Interviewer: The target is a DUF1127 domain-containing protein from Rhodobacterales.

Target sequence: MFERIKAMIERWQELSEVEAMSDHELDDLGVTREQMRAFVCIPQDVPDRVLAMAEIFGIPEDQVQRDHALYLELLETCCTCGDRGACKLALAKGDLSRPGDCSFCRNARSFHELAEAVAA

Starting minibinder: NFSEEEKERIKKAFRWLMRRFGYPPEEVDERFERIVRNGSGSVRRYLRIARLFYRLFRRQGFSPQMREIFRRLLRRLRELAEQ

Structure prediction before any mutation:
Amino acid sequence: MFERIKAMIERWQELSEVEAMSDHELDDLGVTREQMRAFVCIPQDVPDRVLAMAEIFGIPEDQVQRDHALYLELLETCCTCGDRGACKLALAKGDLSRPGDCSFCRNARSFHELAEAVAA
Amino acid sequence: NFSEEEKERIKKAFRWLMRRFGYPPEEVDERFERIVRNGSGSVRRYLRIARLFYRLFRRQGFSPQMREIFRRLLRRLRELAEQ
């Protein structure tokens, strides 16, 4: 509980910084406020899970993150996922987990497709 | 304008970021001191945004889009430090 509350406070502080950015600053950086909000609102453990799951499928971190739209979709899907227990078990197995063991994962199809693209 | 504690937090974040972007450690500290010496409101704003990017990069990695946005931030900080 304390860790979740601490993370919420950190997200609120980060969102405050995003809201404080001027339109000029956003234009200078070539980013929208909505994009910055999306970057901030992702819970800290979600990126860790996405990258760890992708590793089970043999996908390097830089390849997972290459397509920004796809990466954000992976994060959002994982963020709303209810299969935390199955995911935790698959990740705890480490090298013993295989892509076929991850059928519970709502991102599994995306990971399979990305793994095929990386191998090509 | 920055407390010593705030300055140290930002400096640590700045070192981490710049190393990831391929800058040699010696240049990073020299560049940081020039930026902080400026002390303008604009510099303070962009340094806070840079710390926000540090937290995001630590949490979710380095997407190509976020890297490009951060490179623009670094360029703007350099320009402000030289005014």

Designer: All structures and binding effects here, however plausible, are computed rather than measured.

Interviewer: In the binder, R55 forms a salt bridge with target E14, and loop residue Q60 rests against target P47. Can R55N+Q60S out-bind the starting design?

Designer: No, it is predicted to fall short. N55 only grazes target E14, S60 hardly reaches target P43 and Q44, and binder R45 loses its bridge to target E17. Lost charge pairing is a likely cause, so the start remains the running best.

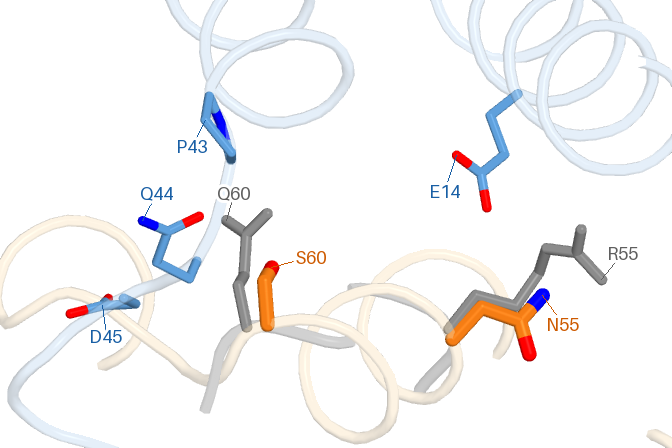
R55N+Q60S is shown near target E14, P43 and Q44, with old side chains gray, new ones orange and target residues blue. Dashes in these pictures mark polar contacts in a single prediction; some don't hold up in repeat predictions, and the text doesn't count them.

Interviewer: Binder R59, on helix 3, pairs with target E14 and hydrogen-bonds to the target backbone at V40 and I42, but lies near the target's positive R11. Rate R59E: helps, hurts, or neutral?

Designer: Neutral, by prediction, and it is not kept. E59 finds no lasting partner and the pose shifts, with binder S42 gaining a hydrogen bond to target E25. Gains elsewhere may offset the losses.

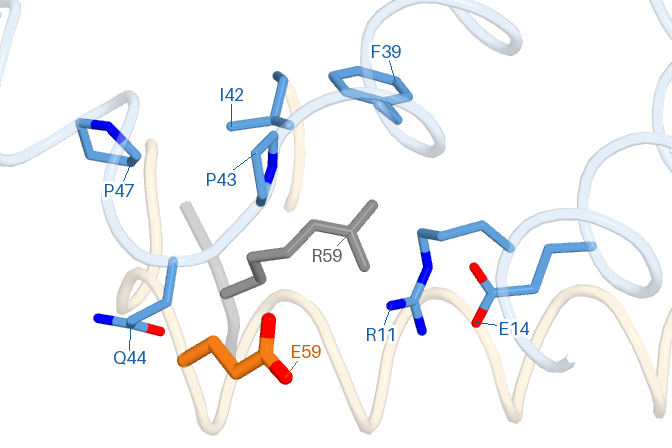
R59E is shown with target residues including R11, E14, I42 and Q44.

Interviewer: Back to binder Q60, against target P47. Tell me plainly whether Q60L helps or harms binding.

Designer: Neither, really, in the model, so Q60 stays. L60 lies against target F39 and I42, and its backbone hydrogen-bonds to target Y71. Binder R72 loses a hydrogen bond to the backbone of target L29, perhaps cancelling any benefit.

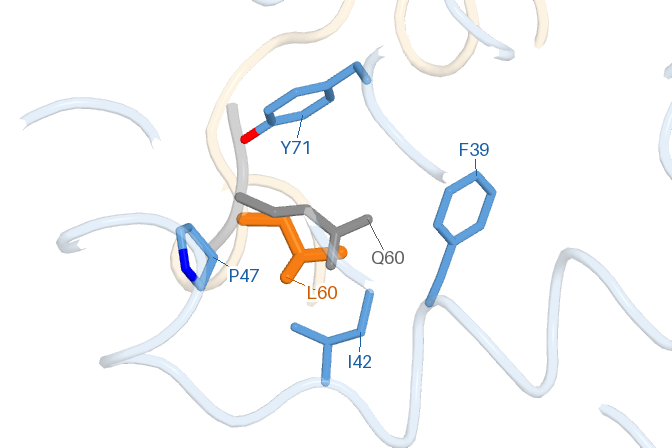
Q60L is shown with target F39, I42, P47 and Y71.

Interviewer: Binder G61 sits in the same loop with no stable target contact. What is the binding consequence of G61P?

Designer: Enhanced binding is predicted, making this mutant the running best. P61 merely brushes target H68, but binder R45 and I49 now pack against target E25, and binder F53 against target L29, while some other contacts go. Proline restricts the backbone, so it may steady the loop between helices 3 and 4.

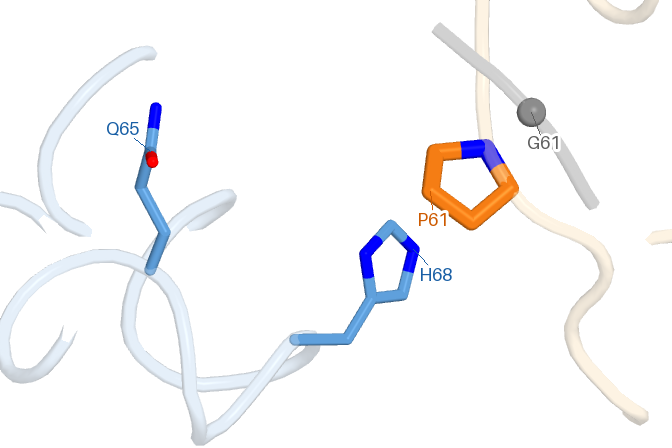
G61P is shown with target Q65 and H68.

Interviewer: On helix 3, binder L56 touches target E14, F39 and V40, and binder F57 also meets that F39. Can L56G+F57N out-bind the running best?

Designer: No, it is predicted to fall far short. No reliable bound arrangement emerges, so there are no new contacts to read. Removing both large hydrophobic side chains probably strips the cover from target F39, and glycine may also loosen the helix.

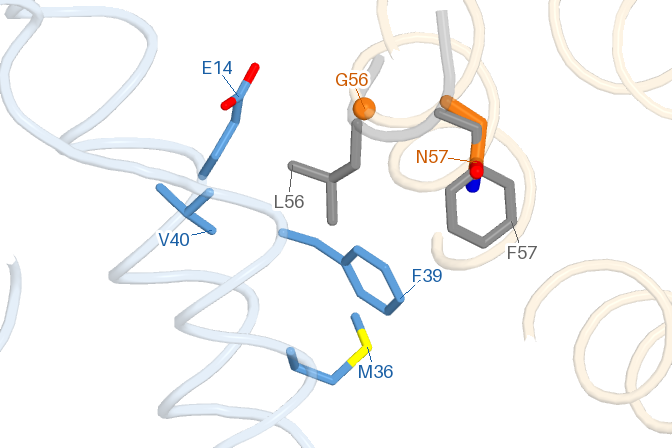
L56G+F57N is overlaid on the earlier pose, with target E14, M36, F39 and V40.

Interviewer: Binder L52 lies against target E14 and E17, while binder R76, on helix 4, pairs with target D28. Does L52M+R76K help, hurt, or come out neutral?

Designer: It hurts predicted binding. K76 keeps the salt bridge, but M52 retains only target E17, and binder R55 loses its bridge to target E14. That hints at position 52, although the pair doesn't isolate it.

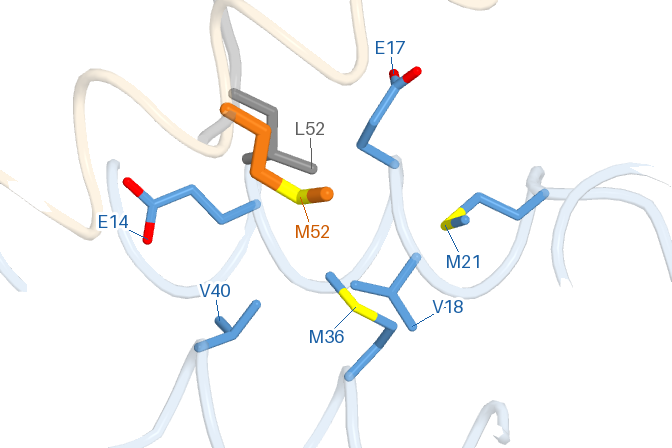
L52M is shown with target residues including E14, E17, V18 and M21.

Interviewer: Take binder L52 again, beside those glutamates, with binder F57, on target F39. Plainly, does L52F+F57L help or harm?

Designer: It harms, the model says. F52 additionally reaches target V18, M21, M36 and V40, yet L57 drops out of contact and binder R55 again loses its bridge to target E14. The ring's wider reach apparently doesn't make up for those losses.

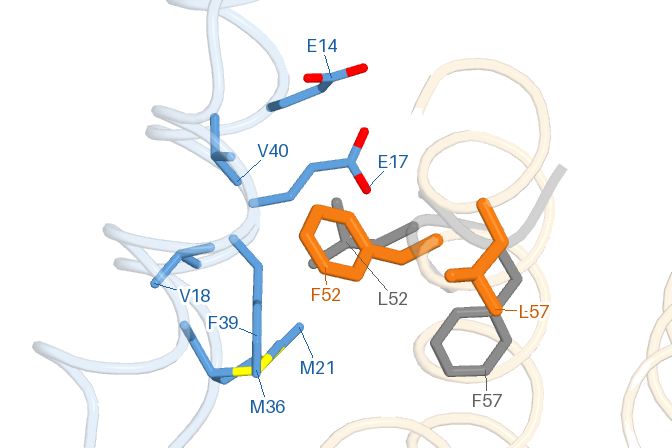
L52F+F57L is shown with target residues including E14, V18, M36 and F39.

Interviewer: Binder L56 covers target E14, F39 and V40, and binder F62, in the loop, skims target H68. Summarise the binding consequence of L56N+F62L.

Designer: Greatly reduced binding is predicted, with no dependable placement on the target. A short, polar asparagine probably suits the target's hydrophobic F39 and V40 poorly, though F62L may contribute.

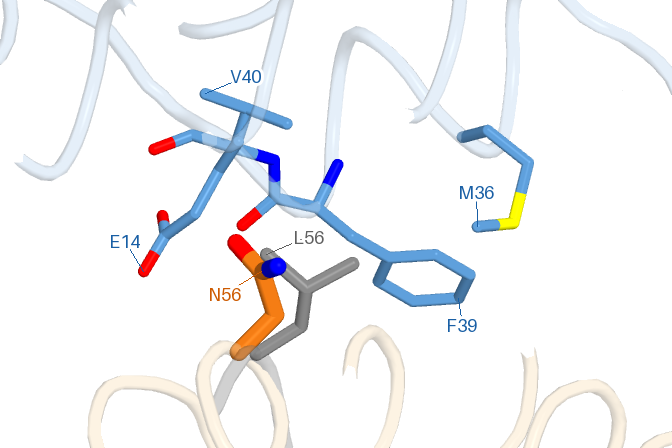
L56N is overlaid on the earlier pose, with target E14, M36, F39 and V40.

Interviewer: Binder F53 contacts target L29 and M36, and binder I69, on helix 4, contacts target V31 and F39. Can F53M+I69M beat the running best?

Designer: No, the prediction is a tie, and neither is kept. M69 holds the same partners, while M53 keeps only target L29. Flexible, hydrophobic methionine seems an adequate stand-in.

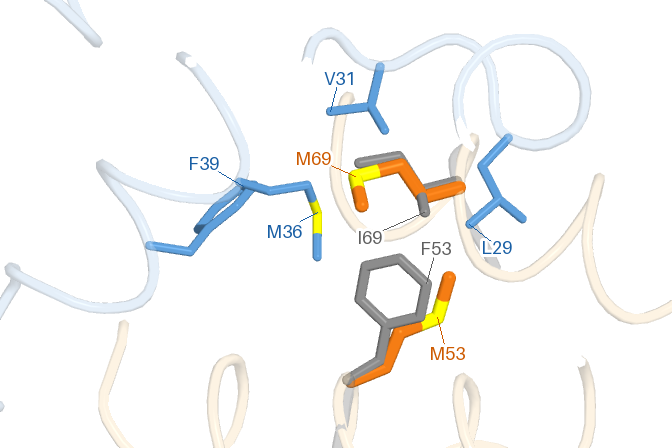
F53M+I69M is shown with target L29, V31, M36 and F39.

Interviewer: On helix 4, binder Q65 hydrogen-bonds to target Q35, and binder R72 leans on target L29 and G30. How do you rate Q65F+R72N?

Designer: It helps predicted binding, and both join G61P in the running best. F65 settles against target V31, Q35 and F39, while N72 touches target L29 and hydrogen-bonds to its backbone. The gain could come from the ring burying hydrophobic surface, from the amide's bond, or from both.

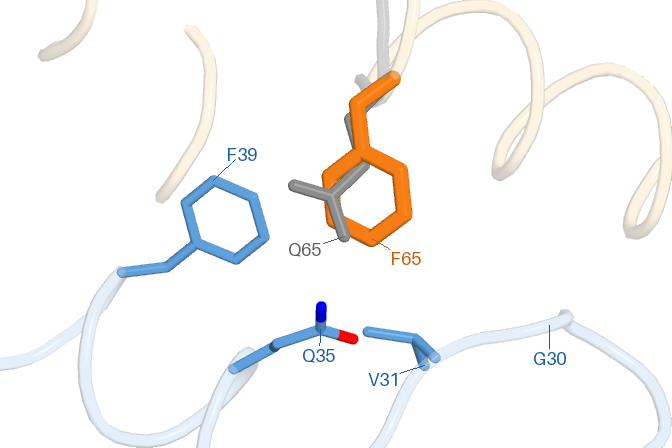
Q65F is shown with target G30, V31, Q35 and F39.

Interviewer: Binder I35, on helix 2, has no persistent contact with the target. Does I35L help or harm?

Designer: Neither, by prediction, so I35 stays. L35 finds no partner either, and a conservative swap away from the interface probably changes little.

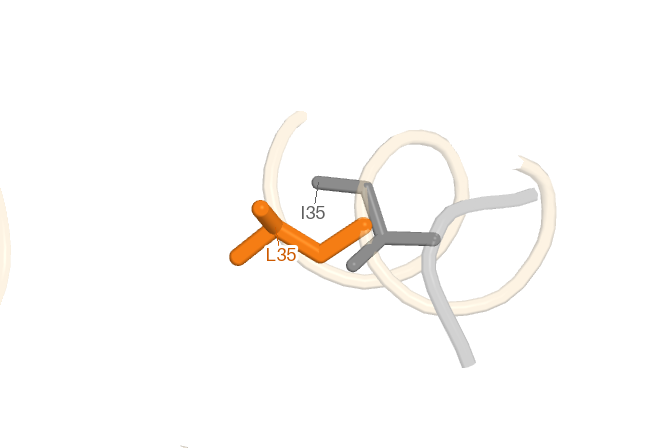
I35L is shown with no target residue close enough to draw.

Interviewer: Binder F53 still rests on target L29 and M36, and binder R76 pairs with target D28. What does F53L+R76K do to binding?

Designer: It enhances modelled binding, and both enter the running best. L53 keeps target M36, and K76 both pairs with and packs against target D28. Binder Y46 gains packing against that aspartate, and binder I69 against target L29. The smaller side chains may let their neighbours settle closer, but neither earns sole credit, and R76K also appears in an earlier losing pair.

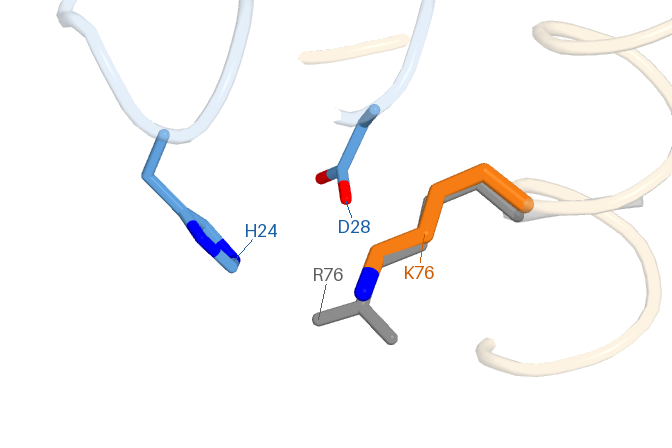
R76K is shown with target H24 and D28.

Interviewer: Binder R55 now bridges to target E14 and E17, and binder M66, on helix 4, touches target F39. Can R55M+M66V out-bind the running best?

Designer: No, it is expected to fall short. Uncharged M55 scarcely meets target E14, and the shorter V66 loses its hold on target F39. Either loss could explain the decline.

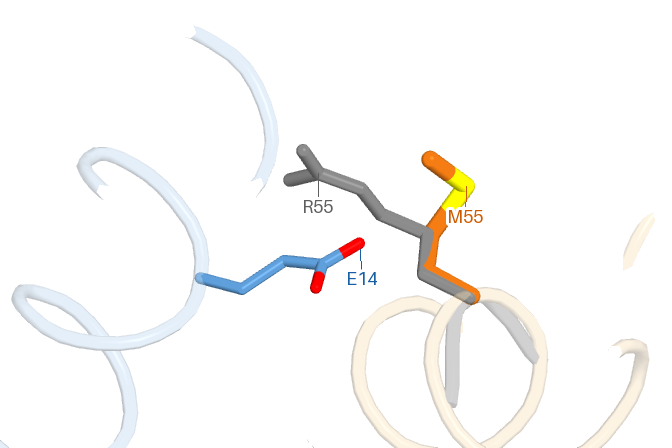
R55M is shown with target E14.

Interviewer: Binder F57 sits on target F39, and binder L73, on helix 4, sits on target L29. Rate F57Q+L73Y: helps, hurts, or neutral?

Designer: It hurts badly in the prediction. Y73 still meets target L29, but Q57 disengages. Despite new contacts elsewhere, binder R45, Y46 and I49 lose packing around target E25 and D28. Losing the ring at 57 plausibly matters, and the bulkier tyrosine may also disturb the fit.

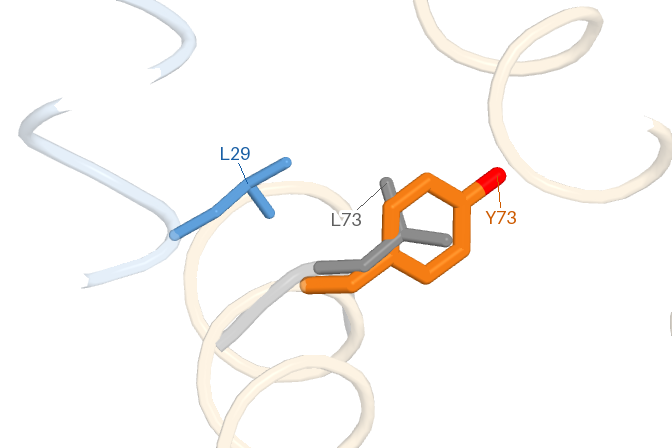
L73Y is shown with target L29.

Interviewer: Binder L52 touches target E14 and E17, and binder R59 pairs with that E14 beside target R11. Tell me plainly whether L52F+R59E helps or harms.

Designer: It harms predicted binding severely. F52 adds target V18 and M36, while E59 has no stable partner and binder I69 leaves target L29. R59E alone is neutral in the starting design, so the ring may be the problem, or R59 may matter more in this background. The contacts don't settle which.

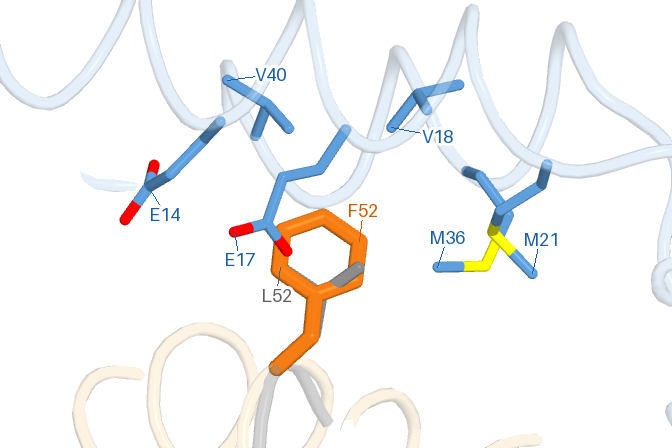
L52F is shown with target residues including E14, E17, V18 and M36.

Interviewer: Binder L56 lies on target E14, F39 and V40, and binder L73 on target L29. Sum up the effect of L56Y+L73S.

Designer: Sharply reduced binding is expected, and no trustworthy complex emerges. Tyrosine may be too large for its site, and serine too small and polar to cover target L29, but there are no contacts to confirm either idea.

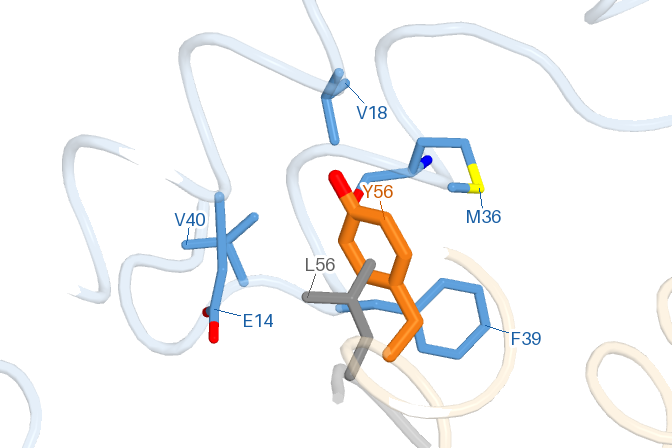
L56Y is overlaid on the earlier pose, with target E14, V18, M36, F39 and V40.

Interviewer: Binder R59 and K76 form salt bridges with target E14 and D28, respectively. Can R59D+K76H out-bind the running best?

Designer: No, it falls far short in the model. D59 only skims target Q44, while H76 touches target D28 and hydrogen-bonds to its backbone. Both salt bridges vanish, suggesting that aspartate and a mostly neutral histidine together match this acidic surface poorly.

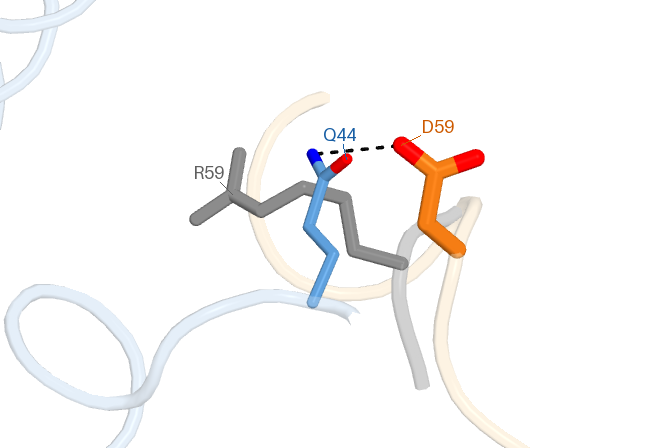
R59D is shown with target Q44.

Interviewer: Which design is best overall?

Designer: The one carrying F53L+G61P+Q65F+R72N+R76K. It is predicted to bind far better than the start, with a confidently modelled interface.

Its sequence: NFSEEEKERIKKAFRWLMRRFGYPPEEVDERFERIVRNGSGSVRRYLRIARLLYRLFRRQPFSPFMREIFRNLLRKLRELAEQ

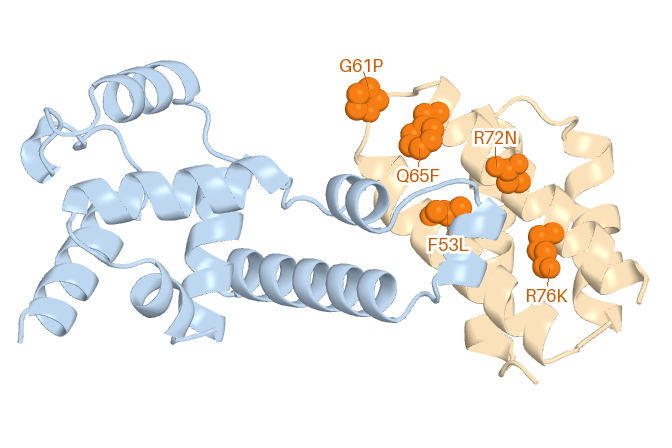
The final complex is shown with the target pale blue, the binder pale orange and the side chains that differ from the start as orange spheres.

Interviewer: What does this target want from a binder?

Designer: The predictions favor a hydrophobic centre on helices 3 and 4, flanked by positive charges. Binder L56, F57, F65, M66 and I69 gather around target F39. Binder I49 covers target M21, L53 meets target M36, and L73 meets target L29. At the edges, binder R45 pairs with target E25, R55 with target E14 and E17, R59 with target E14, and K76 with target D28. Hydrogen bonds run from binder Y46 to target D28, and from binder Q60 and N72 to the target backbone. Proline is favored at binder position 61, the only gain traced to a single mutation.

Binder positions 53 and 69 tolerate the other hydrophobic residues tried, and 76 takes arginine or lysine. The predictions argue against replacing L56 or F57, removing the charge at 55, putting methionine or phenylalanine at 52, or putting tyrosine or serine at 73. An acidic residue at 59 is at best neutral. These warnings come largely from paired mutations, so individual blame is uncertain, but extra contacts tend not to pay when the salt bridges or the packing around target F39 are lost.